Q: What surface of the target does this binder cover? The target is a YdhG-like domain-containing protein from Gammaproteobacteria, and the design is an 80-residue minibinder.

Target: MKPASVEDYIASKPPNAQQRLRELQSYLRATVAEAQDLLKWGKPALVDDGILFVYAAAKNHISLHPTPSVVAQLQNQLGSHEYSENTIKFPINEPIPSTLVTTIAELRVFEKNSLGIKWR

Starting binder: DMAELRRLLRQLQRLVRRFKKGKIPARETLRKVHKLRREVQQELREAQRAGSEAGIHAANIQLLMLNMLQPRVEARIRRQ

This is the structural model for those sequences.
């Protein structure tokens, strides 16, 4: 049965993925207290007058999708984290880095609310 | 210090609002971007000397915000 909510999505994952997803969600939500947790395309999303982030668990990593502009802005600060155009990956066997996620979240909120950049 | 960084953030946000509304010319906006960048960089250096992780984080965020704003201002100047 497909998950009906973000909570159901997280509960459907192996224990280590559940832990990482809850860490990531917690750090993102600390920046965006008013955002709603919704599923978009079967994946967890934070939404506040449009999508802020989408994230998901894979076998060996957690993917966070802010926007291509946020990823591009942060390339020099991602360290050894893998990334692509709109994705930043976190190894599933390591704690989610709170400072980096907070930076991602604050930039995404700024670009949406101040610069009017929609999620894509 | 954190109070100064919060003041600078408010100035940055106000500058963005005025720029988006067309209340301030793009060339003046760019001058203010450069001024804010210098002030935030000074606060970053002070935070680093004080070992203030909160100050370092806040300053770095504001520098990244300015980096996102500046190209948009420059593009508008080119279209004028």
């Amino acid at each position: 049965m497909k998950p009906a909510s973000v909570e159901d999505y997280i509960a459907s994952k192996p224990p280590n993925a559940q832990q990482r997803l809850r860490e990531l969600q917690s750090y993102l939500r600390a920046t965006v207290a008013e955002a709603q947790d919704l599923l978009k395309w079967g994946k967890p999303a934070l939404v506040d007058d449009g999508i802020l982030f989408v994230y998901a668990a894979a076998k060996n990593h957690i993917s966070l999708h802010p926007t291509p502009s946020v990823v591009a802005q942060l390339q020099n600060q991602l360290g050894s984290h893998e990334y692509s155009e709109n994705t930043i990956k976190f190894p599933i066997n390591e704690p989610i880095p709170s400072t980096l996620v907070t930076t991602i979240a604050e930039l995404r909120v700024f670009e949406k609310n101040s610069l009017g950049i929609k999620w894509r | 210090d954190m109070a100064e960084l919060r003041r600078l953030l408010r100035q940055l946000q106000r500058l963005v609002r005025r720029f988006k509304k067309g209340k301030i010319p793009a060339r003046e906006t760019l001058r203010k971007v450069h001024k804010l960048r210098r002030e935030v960089q000074q606060e970053l250096r002070e935070a680093q000397r004080a070992g203030s992780e909160a100050g370092i984080h806040a300053a770095n965020i504001q520098l990244l915000m300015l980096n996102m704003l500046q190209p948009r201002v420059e593009a508008r100047i080119r279209r004028q």

A: A mostly helical patch, where the target's L74, L107, F110 and L115 lie among polar residues such as Q73, E106 and S114. The binder meets it with helix 1 (positions 12, 16 and 20) and helix 3 (57, 61, 64, 65, 68 and 72). All structures and binding effects here are computed, not measured.

Q: Each trial alters the parent sequence, the best binder so far. With H57R and I61V, is the predicted complex more or less stable?

A: About equally stable, so the parent sequence stays. Arginine turns a hydrogen bond with target E106 into a salt bridge, while the shorter valine only grazes target T103 and E106. A gain and a loss may cancel.

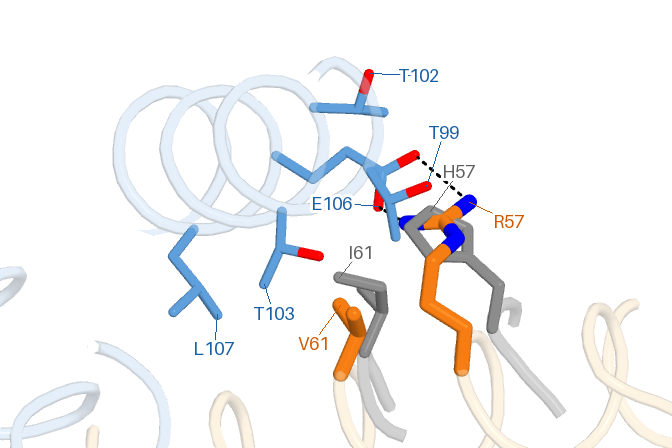
H57R and I61V beside target T103 and E106, with old side chains gray, new ones orange and target residues blue. These views use one predicted model apiece and draw its polar contacts as dashes; the text follows the consensus of the predictions, so the two can differ.

Q: Does K20V do anything to binding at all?

A: Yes, it strengthens predicted binding and joins the parent sequence. Valine gives up lysine's hydrogen bond to the backbone of target S114 and hardly reaches that residue, so the contacts don't explain the gain.

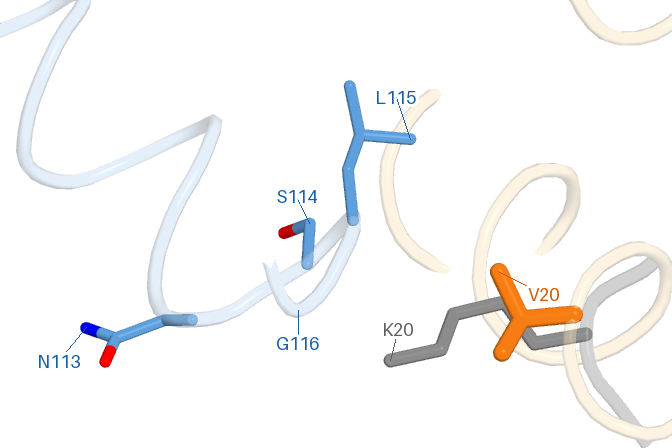
K20V near target S114 and L115.

Q: Is the N67F variant expected to keep, gain or lose binding?

A: Likely to lose binding. Either side chain just brushes target Q73 from helix 3. Binder L64 gains a backbone hydrogen bond to Q73 while binder H57 loses its bond to target E106, so the cost may be indirect.

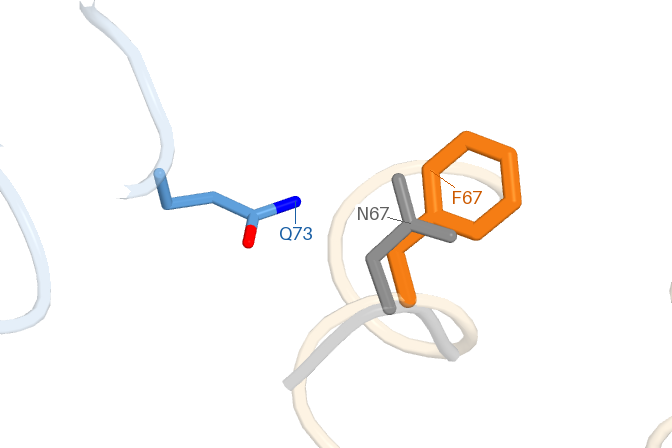
N67F beside target Q73.

Q: What does I61K do to predicted affinity?

A: Lowers it sharply. Isoleucine rests against target T103 and E106, whereas lysine cannot be placed reliably. A long, charged side chain may fit poorly here, though the structural cause is uncertain.

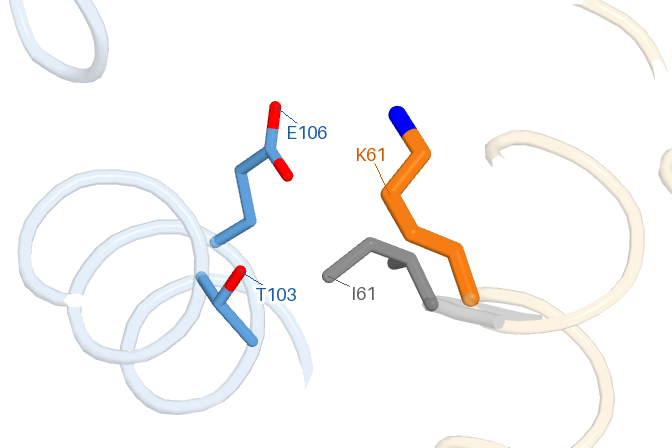
I61K with target T103 and E106.

Q: Is binding predicted to be better with H57E and R72I?

A: No, worse. Glutamate touches target T99 instead of bonding to target E106, perhaps because like charges repel. Isoleucine retains target L115 but loses I117. Either swap could be responsible.

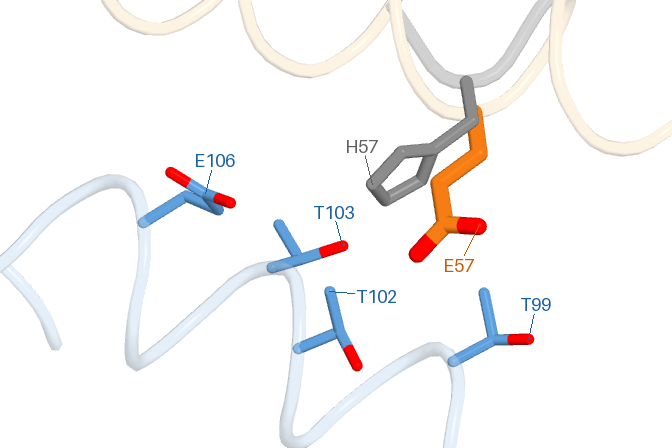
H57E near target T99 and E106.

Q: Is the H57M variant expected to bind worse?

A: No, about equally, and it isn't kept. Methionine trades the hydrogen bond to target E106 for packing against target T99 and T102, which may compensate.

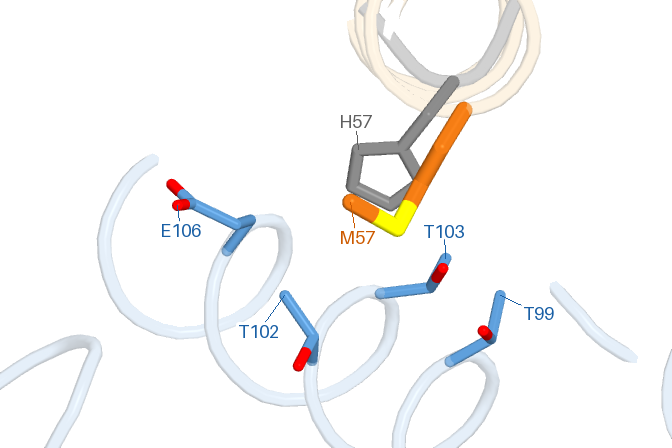
H57M among target T99, T102 and E106.

Q: If E4A and I61V go in together, is the modelled complex more or less stable?

A: More stable, and both enter the parent sequence. Position 4, in helix 1, makes no lasting target contact either way. Valine keeps target E106 but leaves T103, which binder H57 now touches, and binder N67 gains a hydrogen bond to target Q73. Helix 3 may sit better, but neither swap can take sole credit.

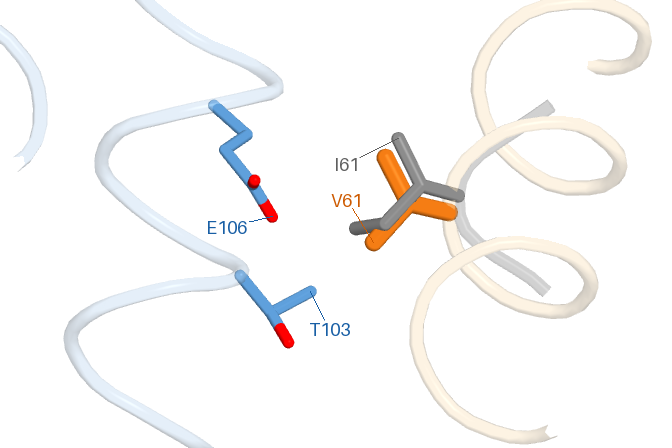
I61V beside target T103 and E106.

Q: Does M65K affect binding at all?

A: Yes, it weakens predicted binding. Both side chains lie against target F110, but that aromatic ring probably suits nonpolar methionine better than charged lysine.

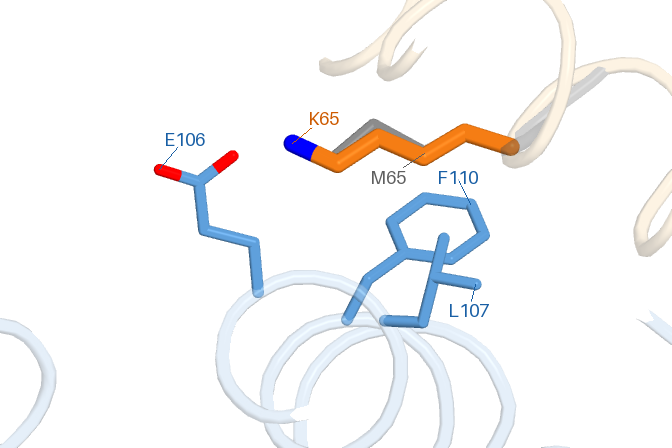
M65K near target E106, L107 and F110.

Q: Should I expect L12A with L64I to keep, gain or lose binding?

A: Likely to lose a great deal. Alanine falls short of target F110, which leucine reaches. Isoleucine holds target Q73 and L107 but loses L74, and neighboring binder residues shed contacts too. This trial alone cannot divide the blame.

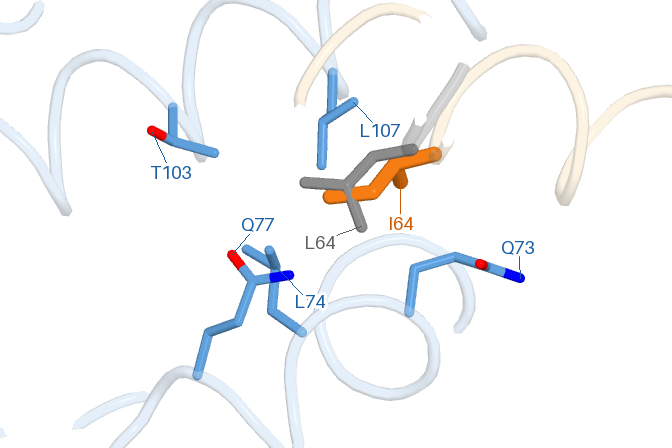
L64I among target Q73, L74 and L107.

Q: What does L64I alone do to computed affinity?

A: Lowers it, though less than the pair does, suggesting that L12A adds harm. Position 64 again loses target L74, while binder V61, N67 and M68 lose contacts with target E106, Q73 and L107, respectively. Isoleucine branches next to the backbone, which may unsettle the helix's fit.

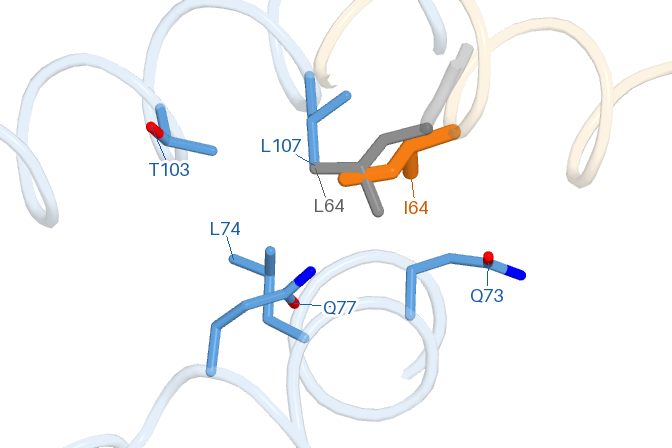
L64I with target Q73, L74, Q77 and L107.

Q: Is the binder expected to bind better with L12M?

A: No, about the same, so leucine stays. Methionine also covers target F110, which apparently suffices even though binder L64 and N67 lose contacts around target Q73.

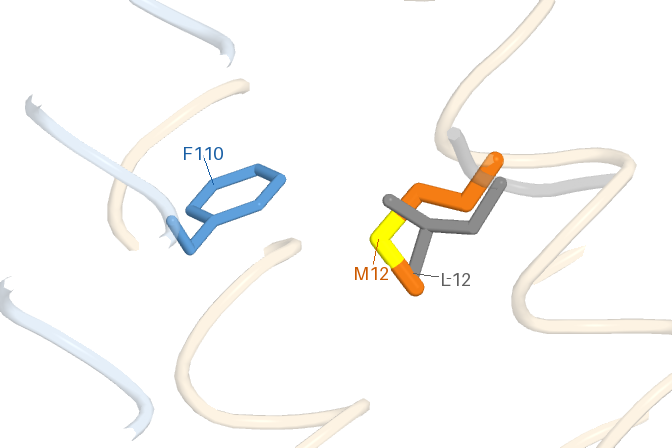
L12M beside target F110.

Q: Is the variant with H57Q and E74M predicted to bind worse?

A: Yes, worse. Glutamine exchanges the hydrogen bond to target E106 for bonds to target T103 and the T99 backbone. Binder position 74, in helix 3, has no steady contact before or after. New hydrogen bonds evidently guarantee nothing, though the two swaps' effects can't be separated.

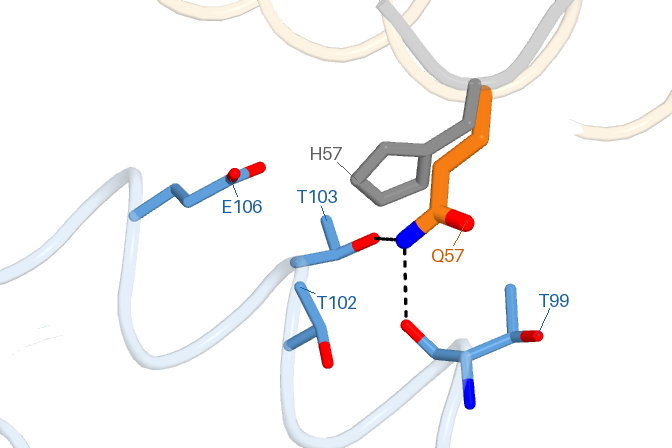
H57Q near target T99, T103 and E106.

Q: With L12K and L64V, is the computed complex more or less stable?

A: Far less stable. Lysine abandons target F110, and valine keeps target Q73 and L107 but misses L74. Poorer nonpolar packing on both helices is a plausible cause.

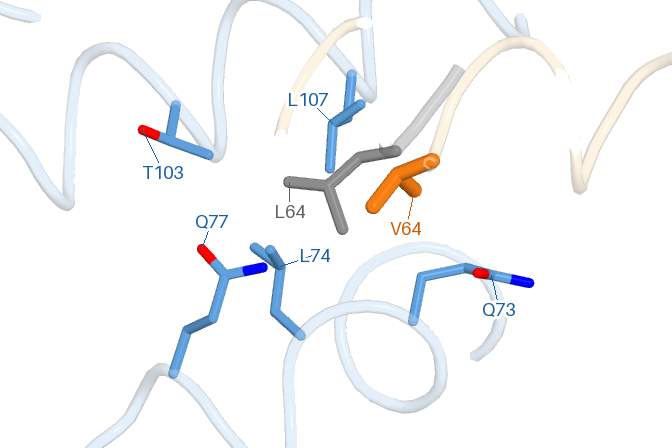
L64V among target Q73, L74 and L107.

Q: Does V61H do anything to binding?

A: Yes, it greatly weakens predicted binding. Histidine still meets target E106, but binder L12, H57 and L64 part from target F110, T103 and Q73, respectively. As with lysine, a larger polar side chain seems hard to accommodate here.

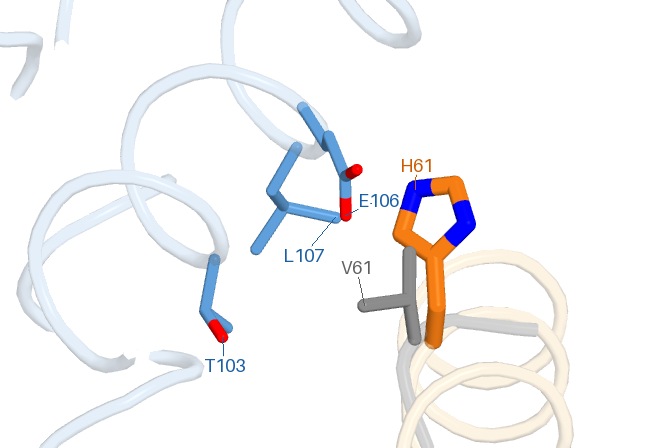
V61H beside target T103, E106 and L107.

Q: Is H57I expected to keep, gain or lose binding?

A: Likely to lose binding. Isoleucine touches target T99, giving up histidine's contacts with target T102 and T103 and its hydrogen bond to E106. Methionine loses that bond harmlessly in an earlier parent sequence, so shape probably matters too.

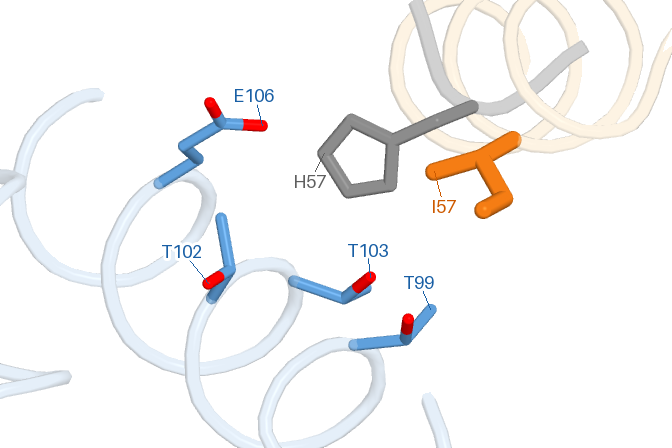
H57I with target T99, T102, T103 and E106.

Q: What does M65W do to modelled affinity?

A: Lowers it steeply. Tryptophan keeps target F110, adds L107 and hydrogen bonds to the E106 backbone, but binder H57, L64 and N67 all lose contacts. Its bulk may push helix 3 out of position.

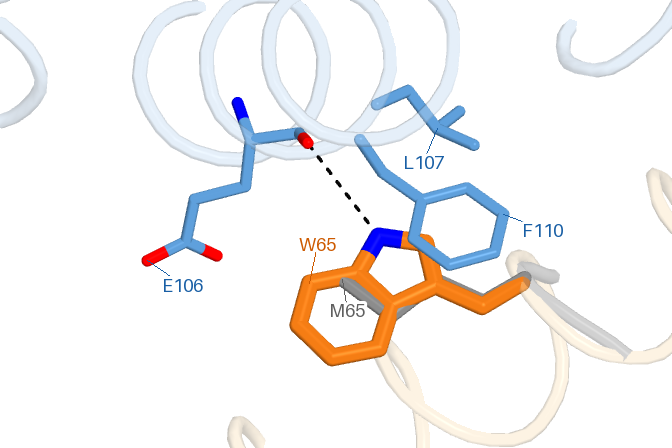
M65W near target E106, L107 and F110.

Q: Is predicted binding better with V16A?

A: Yes, better, and the parent sequence takes it up. Alanine still touches target F110 and S114, while binder Q13, R17 and V20 now reach target F110, S114 and L115, respectively. The smaller side chain may let helix 1 settle closer, outweighing the contacts that binder L64 and M68 lose with target L74 and F110.

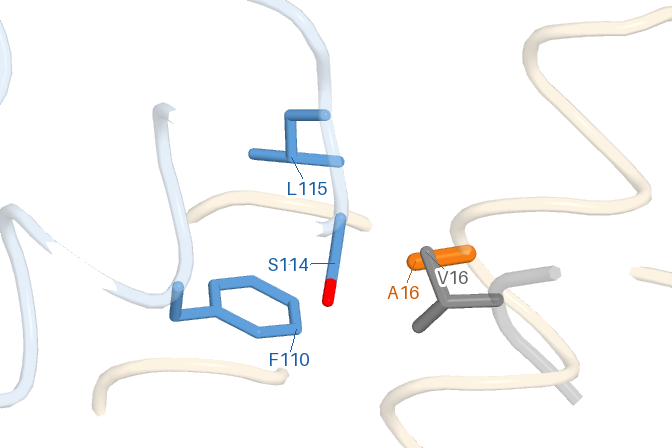
V16A beside target F110, S114 and L115.

Q: Is the L69M variant expected to bind worse?

A: No, about equally, so it isn't carried forward. From helix 3, methionine leans on target L115, which leucine only skims, but binder M65 loses touch with target E106, possibly offsetting that.

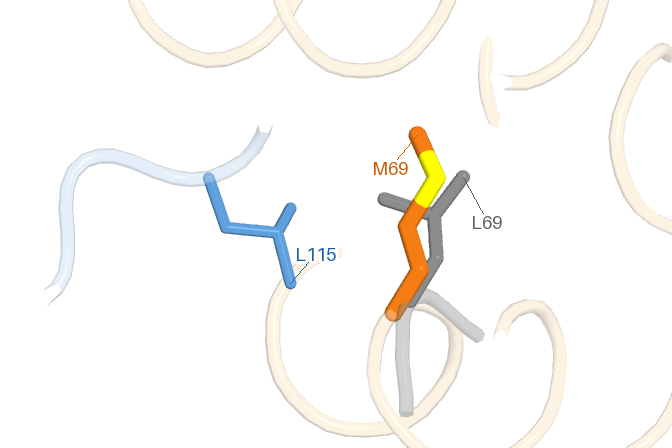
L69M near target L115.

Q: If R17K goes in, is the predicted complex more or less stable?

A: About equally stable, and arginine stays. Lysine still lies against target S114, and losing the hydrogen bond between their backbones appears to cost little.

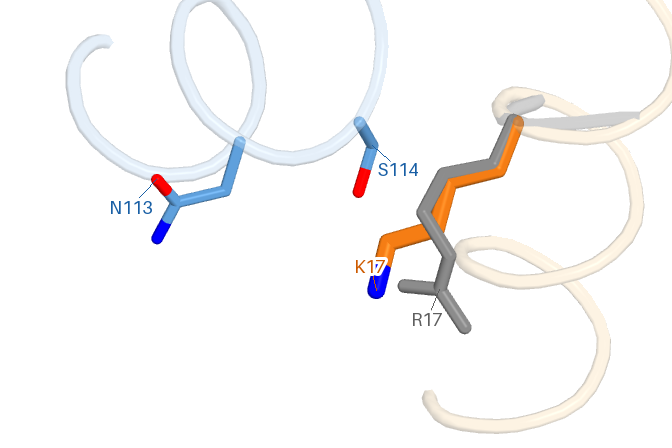
R17K with target N113 and S114.

Q: Which design is best overall?

A: The one carrying E4A, V16A, K20V and I61V. It is predicted to bind far better than the start, with a confidently modelled interface.

Final binder: DMAALRRLLRQLQRLARRFVKGKIPARETLRKVHKLRREVQQELREAQRAGSEAGIHAANVQLLMLNMLQPRVEARIRRQ

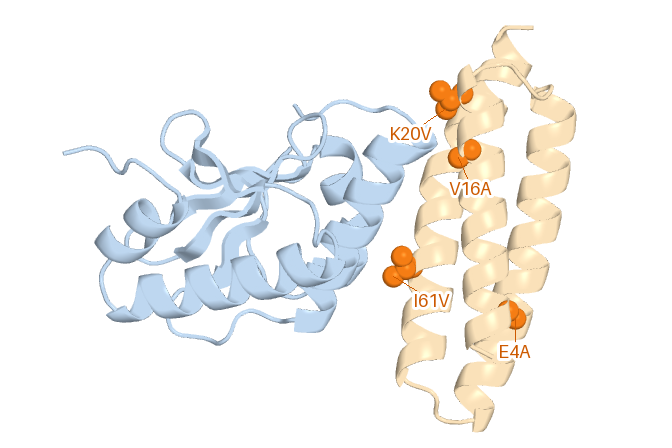
The final complex, with the target pale blue, the binder pale orange and side chains that differ from the start as orange spheres.

Q: So what does this target want from a binder?

A: The predictions favor a closely fitting, largely nonpolar face. On binder helix 1, that means leucine or methionine at 12 against target F110, a small alanine at 16 by target F110 and S114, and valine over lysine at 20, beside target L115.

On helix 3, they favor a compact nonpolar residue at 61 against target E106, leucine at 64 against target Q73 and L107, and methionine at 65 on target F110. Histidine at 57 supplies a hydrogen bond to target E106, though methionine is tolerated in an earlier parent sequence. Binder M68 and R72 also line the interface, but no trial isolates their contributions.

The predictions argue against lysine or histidine at 61, lysine or tryptophan at 65, branching next to the backbone at 57 or 64, phenylalanine at 67, and probably any side chain at 12 that cannot pack against target F110.